# A minibinder against the helical face of bacteriohemerythrin

The target is bacteriohemerythrin from Pseudomonadota: MADSDSIQWNDTMLTGVDEMDVQHHILVDTLIDANARLTDDANDPLFEQITRDLLAYAIYHFDTEEQLMMRYGYAAKAPEEAERHLNQHRRFSDRVVAMRNEARAGKPGSREALLTFLRDWLINHILTTDKELGRFVLSATAKP

The starting binder is: PPYDRDILPRLFRKSVDIDPKFVVEFVQDRFEKGLVDEKDKEELKKYIKRLSKSNSPKSRKAAKELKRILNQ

The structures here are predicted, and each binding outcome is scored from them, not measured.

## Helix 2 and the target's arginines

The first mutant has tyrosine in place of Asp4, leucine in place of Phe26 and glutamate in place of Asp29. Predicted binding is essentially unchanged, and the starting design remains the incumbent, the best so far. In binder helix 2, Leu26 still rests on target Arg52 and Ala56, and Glu29 keeps the salt bridge to Arg52, so chemical class may matter more here than exact shape. In helix 1, Tyr4 gives up a hydrogen bond to target Tyr60.

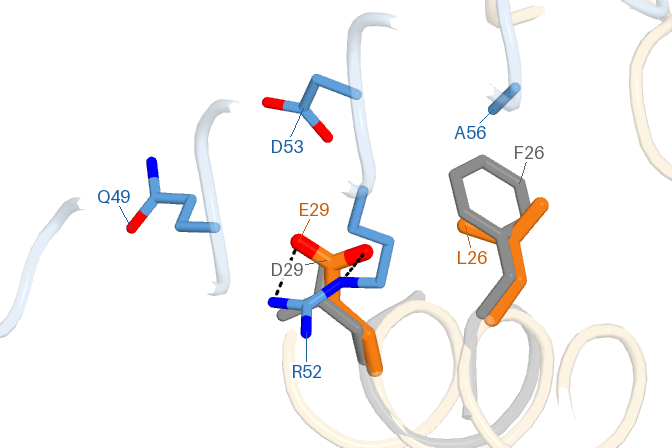
Glutamate in place of Asp29 and leucine in place of Phe26, with old side chains gray, new ones orange and target residues, including Arg52 and Ala56, blue. Only one of the repeated predictions is pictured each time, with dashes for its possible hydrogen bonds; a bond that most other predictions lack is treated as absent in the text.

With asparagine in place of Asp17, tyrosine in place of Glu25 and asparagine in place of Phe26, the binder scores below the incumbent. Asp17 had paired with target Arg90, and Glu25 with target Arg100 and Arg104. The binder now sits differently, with Tyr25 against target Tyr60 and Asp63 and neither asparagine in lasting contact. Losing these acids along with a nonpolar ring probably undermines the original placement.

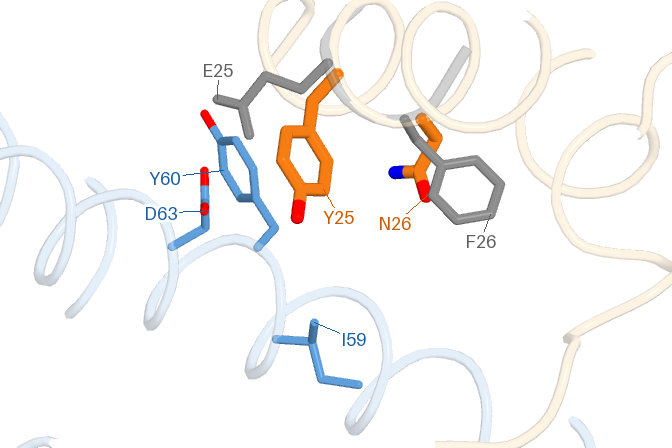
Tyrosine in place of Glu25 and asparagine in place of Phe26, with the old binder laid onto the new pose and target Ile59, Tyr60 and Asp63 drawn.

## Helix 1 and the adjoining loop

Arginine in place of Lys14, glutamate in place of Lys21 and glutamine in place of Arg30 are together predicted to be helpful, and this mutant becomes the incumbent. Arg14 keeps the lysine's contact with target Ile59 and its salt bridge to target Glu66, but leaves target Asp63, as does binder Arg13. Positions 21 and 30 in helix 2 have no stable partner on the target before or after. The contacts do not explain the gain.

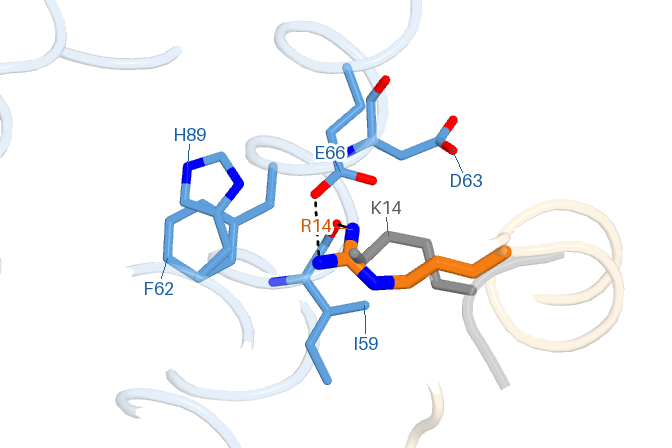
Arginine in place of Lys14, beside target Ile59, Asp63 and Glu66.

The next mutant carries leucine in place of Tyr3, lysine in place of Arg14 and proline in place of Asp19. Predicted binding is improved, and all three mutations are kept. Leu3 lies against target Tyr57 as the tyrosine did, while the restored Lys14 and its neighbor Arg13 regain target Asp63. In the loop, Asp19 had touched only target Val97, whereas Pro19 also covers Ser93 and Asp94, and binder Glu21 now reaches Val97 too. Proline may stiffen the loop and spare it an acid near target Asp94, though its share of the gain is not isolated.

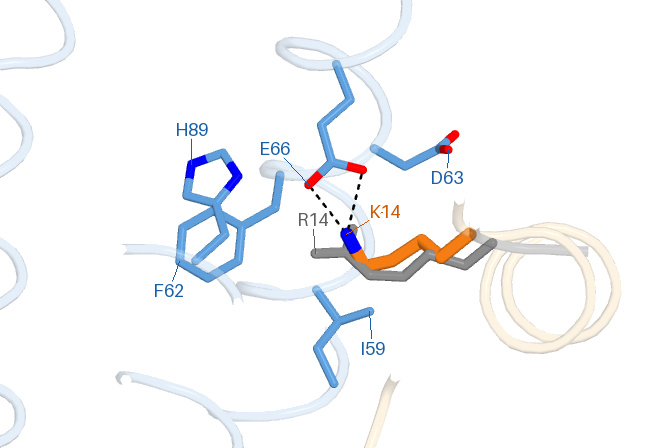
Lysine in place of Arg14, beside target Ile59, Asp63 and Glu66.

Valine in place of Arg10, aspartate in place of Arg13 and valine in place of Ile18 give a mutant far inferior by the score. No reliable complex is modelled. In the incumbent, Arg10 hydrogen-bonds to target Thr64 and the backbone of target Tyr60, both arginines pair with target Asp63, and Ile18 in the loop touches target Ile59. Valine cannot make those polar bonds, and Asp13 would be expected to repel the target's acid.

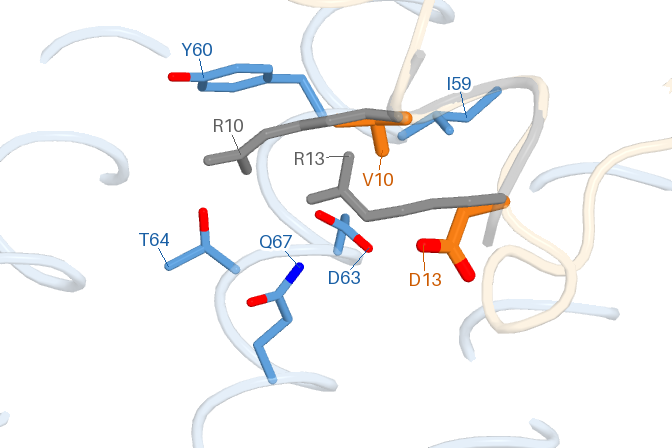
Valine in place of Arg10 and aspartate in place of Arg13, laid onto the incumbent's pose near target Tyr60, Asp63 and Thr64.

## The loop and the acidic side chains

When the binder takes asparagine in place of Asp17, tyrosine in place of Glu25 and asparagine in place of Asp29, predicted binding is greatly reduced. Position 17 only grazes target Arg90 either way. Tyr25 lies on target Leu55 and Arg100 but cannot replace the glutamate's salt bridges to Arg52, Arg100 and Arg104. Asn29 trades its own pairing with target Arg52 for a hydrogen bond to Asp53 and contact with Ala56. The binder shifts, and its Arg10 loses the hydrogen bonds to target Tyr60 and Thr64, suggesting that the acids of helix 2 also help align helix 1.

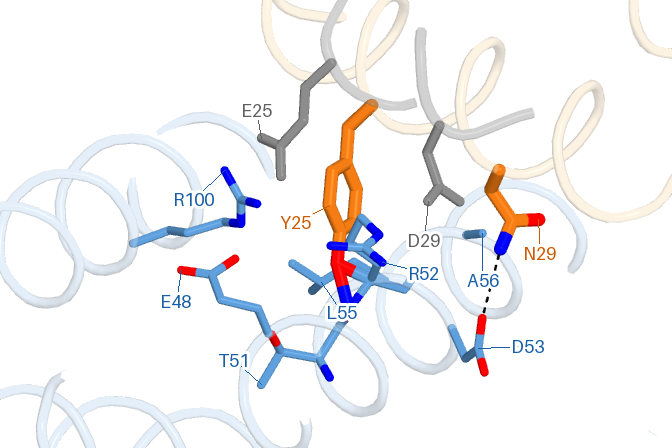
Tyrosine in place of Glu25 and asparagine in place of Asp29, among target Arg52, Asp53, Leu55 and Arg100.

Asparagine in place of both Asp4 and Pro19 is computed to be unfavorable. Asn4 preserves the aspartate's contacts with target Tyr60, so the loop is the likelier cause. Asn19 hydrogen-bonds to target Asp94 and still touches Val97, but it leaves Ser93, and binder Glu21 comes away from target Val97. The new hydrogen bond apparently does not repay the loss of the proline's fit.

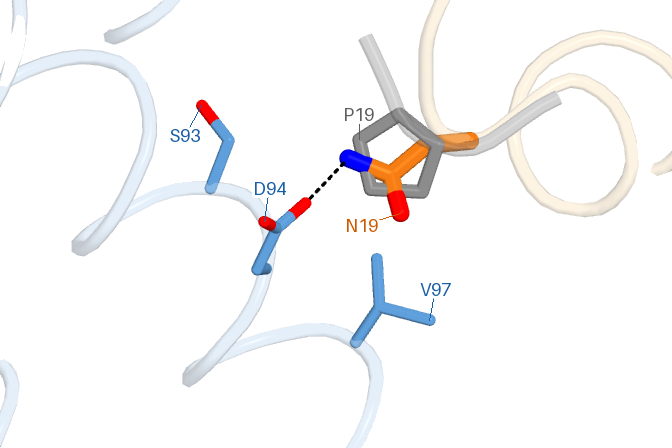
Asparagine in place of Pro19, next to target Ser93, Asp94 and Val97.

A mutant with phenylalanine in place of Pro19 and glutamine in place of Glu25 scores far below the incumbent. Its position on the target is uncertain, so only the old contacts offer clues. A large ring may fit poorly where the compact proline met target Ser93, Asp94 and Val97. Glutamine has the shape of glutamate but lacks the charge that complements the target's arginines. Either mutation could be responsible.

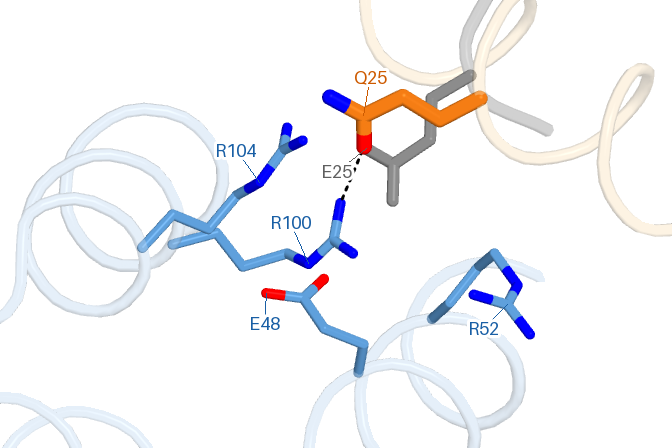
Glutamine in place of Glu25, with target Glu48, Arg52, Arg100 and Arg104.

## Around target Ile59 and Tyr60

Helix 1 next receives glutamine in place of Asp6 and valine in place of Leu11. The mutant is superior by the score and becomes the incumbent. Gln6 hydrogen-bonds to target Tyr60, which the shorter aspartate hardly reached, while Val11 only brushes target Ile59, where the leucine had rested. Elsewhere, binder Arg13 gains contact with target Gln67 and binder Lys14 settles against target Phe62 and Glu66, although binder Pro19 leaves target Asp94. The new bond, the smaller side chain or both may seat the helix better.

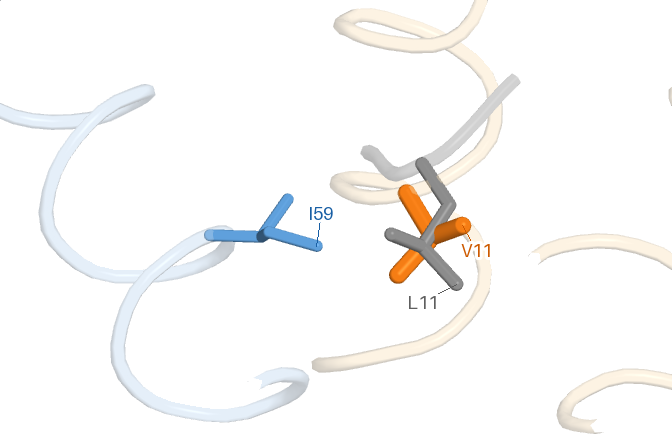
Valine in place of Leu11, beside target Ile59.

Phenylalanine in place of Arg13, isoleucine in place of Lys14 and aspartate in place of Glu21 are predicted to be very harmful. The salt bridges from positions 13 and 14 to target Asp63 and Glu66 disappear, and neither nonpolar replacement finds a lasting partner. Glu21 had touched target Val97 and hydrogen-bonded to Asn101, but the shorter Asp21 scarcely reaches them. The binder shifts and its Arg10 loses part of its hold, consistent with this acidic patch favoring long, positive side chains.

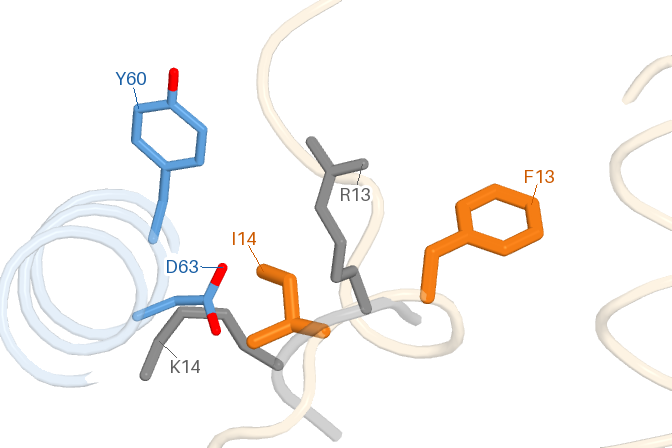
Isoleucine in place of Lys14 and phenylalanine in place of Arg13, with the old binder laid onto the new pose and target Tyr60 and Asp63 drawn.

## Around target Arg52

With tyrosine in place of Phe26 and arginine in place of Ser59, predicted binding is reduced. Tyr26 meets target Arg52 and Ala56 as the phenylalanine did, and binder position 59, in helix 4, forms no stable contact in either design. Binder Leu3 loses its packing against target Tyr60, and binder Lys14 its packing against target Glu66. These indirect changes do not reveal which mutation is costly.

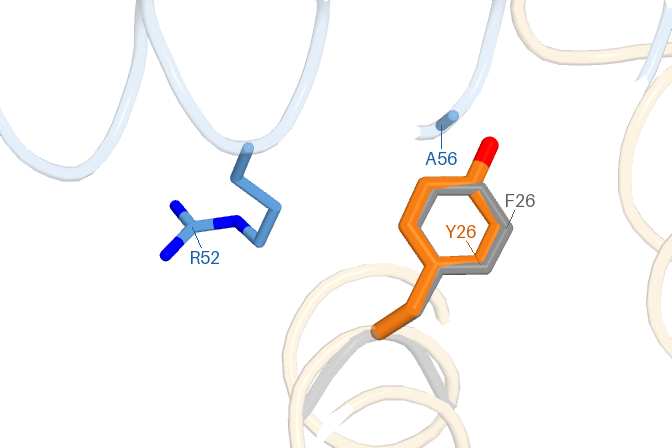
Tyrosine in place of Phe26, beside target Arg52 and Ala56.

Another mutant combines alanine in place of Arg13, lysine in place of Glu25 and leucine in place of Phe26, and it scores far below the incumbent. Ala13 loses target Asp63 and Gln67. The binder adopts another placement, with Lys25 at target Ile26 and Thr30, and Leu26 at target Val22 and Ile26. Leucine was tolerated in the first mutant, so suspicion falls on the missing arginine and on a positive charge introduced opposite the target's arginines.

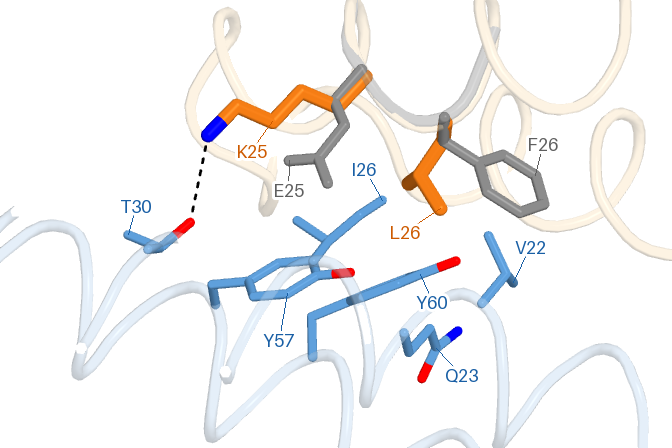
Lysine in place of Glu25 and leucine in place of Phe26, with the old binder laid onto the new pose near target Val22, Ile26 and Thr30.

Leucine in place of Lys14, phenylalanine in place of Glu25 and arginine in place of Lys33 are computed to be strongly unfavorable. Leu14 touches the same target residues as the lysine, and Phe25 still lies against target Arg52 and Arg100, but neither can form a salt bridge. Arg33 retains the pairing with target Asp53 while approaching the like-charged Arg52. The binder shifts, drawing its Leu3 and Ile7 off target Tyr60 and its Ile18 off target Ile59. Packing alone seems a poor substitute for complementary charge.

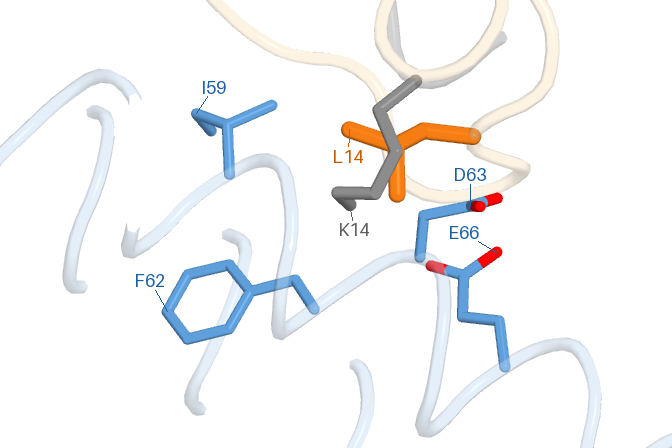
Leucine in place of Lys14, among target Ile59, Phe62, Asp63 and Glu66.

## The nonpolar center and its rim

Given isoleucine in place of Arg10, tyrosine in place of Arg13 and glutamate in place of Phe22, the binder is far inferior by the score. No dependable arrangement emerges. In the incumbent, Phe22 of helix 2 rests among target Arg52, Leu55, Ala56, Ile59 and Val97, a largely nonpolar site where a carboxylate would probably be costly to bury. The mutant also removes both arginines that pair with target Asp63, so the causes cannot be separated.

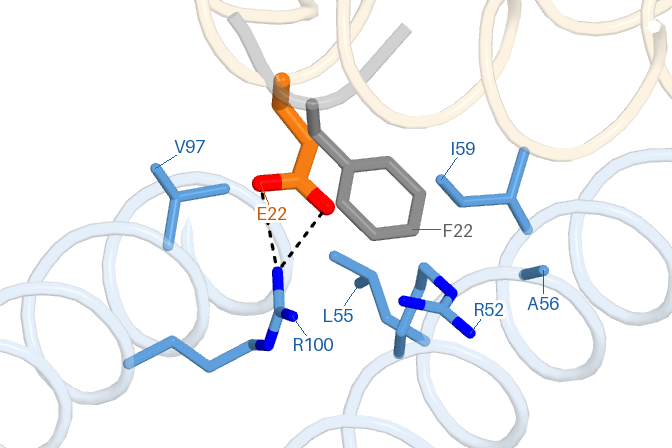
Glutamate in place of Phe22, with target Leu55, Ala56, Ile59 and Val97.

With alanine in place of Leu3, glutamine in place of Arg13 and aspartate in place of Glu21, predicted binding is sharply reduced. Each side chain is shorter than before. Ala3 no longer meets target Tyr57 and Tyr60, the neutral Gln13 only skims target Asp63, and Asp21 is barely within reach of target Val97 and Asn101. Losses around the rim appear to add up.

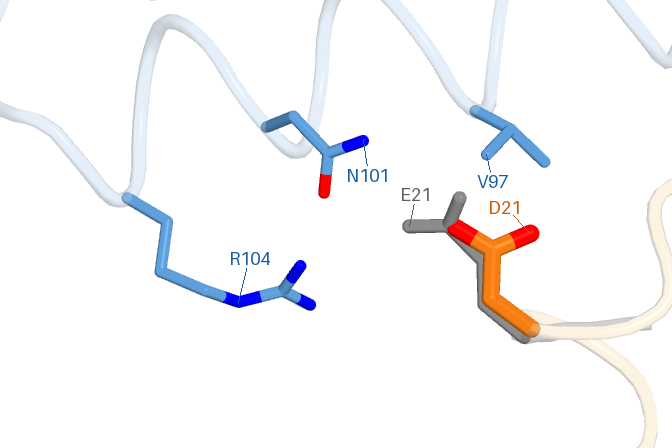
Aspartate in place of Glu21, near target Val97, Asn101 and Arg104.

Glycine in place of Phe22, methionine in place of Glu25 and serine in place of Asp29 are predicted to be severely harmful. The binder cannot be placed with confidence. These mutations strip one face of helix 2 of the ring that covered the nonpolar center and the acids that paired with target Arg52, Arg100 and Arg104. Glycine may also loosen the helix itself.

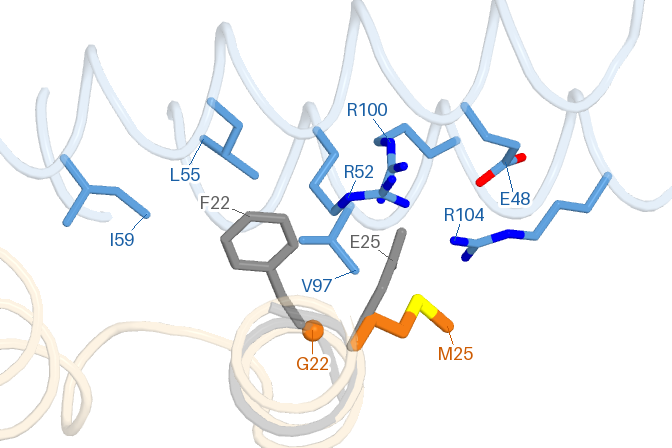
Methionine in place of Glu25 and glycine in place of Phe22, laid onto the incumbent's pose near target Arg52, Leu55, Ile59, Arg100 and Arg104.

## The whole interface

The best design overall, which scores far above the start and has a confidently predicted interface, is: PPLDRQILPRVFRKSVDIPPEFVVEFVQDQFEKGLVDEKDKEELKKYIKRLSKSNSPKSRKAAKELKRILNQ

It carries leucine in place of Tyr3, glutamine in place of Asp6, valine in place of Leu11, proline in place of Asp19, glutamate in place of Lys21 and glutamine in place of Arg30.

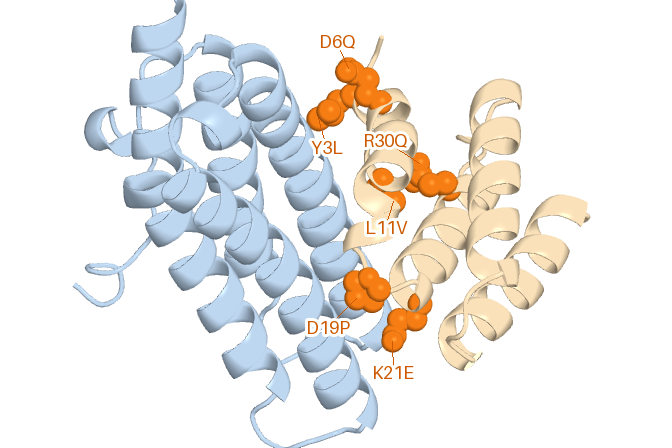
The final complex, with the target pale blue, the binder pale orange and the side chains that differ from the start as orange spheres.

The predictions favor a nonpolar center flanked by complementary charges, although no mutation is tested alone. At the center, binder Phe22, supported by Ile7, Ile18 and Phe26, covers the surface around target Leu55, Ala56 and Ile59. On one flank, the long, positive binder residues Arg10, Arg13 and Lys14 meet target Asp63 and Glu66. On the other, binder Glu25 pairs with target Arg52, Arg100 and Arg104, backed by an acid at position 29. Around the rim, the favored binder has leucine at position 3, a compact proline at 19, and polar side chains at 6 and 21 long enough to hydrogen-bond to target Tyr60 and Asn101.

The predictions disfavor removing the positive charges at binder positions 10, 13 and 14, replacing Pro19 or Phe22, and shortening Glu21. The most often repeated warning concerns Glu25: every mutant lacking that glutamate scores below its incumbent and is either displaced or cannot be reliably placed.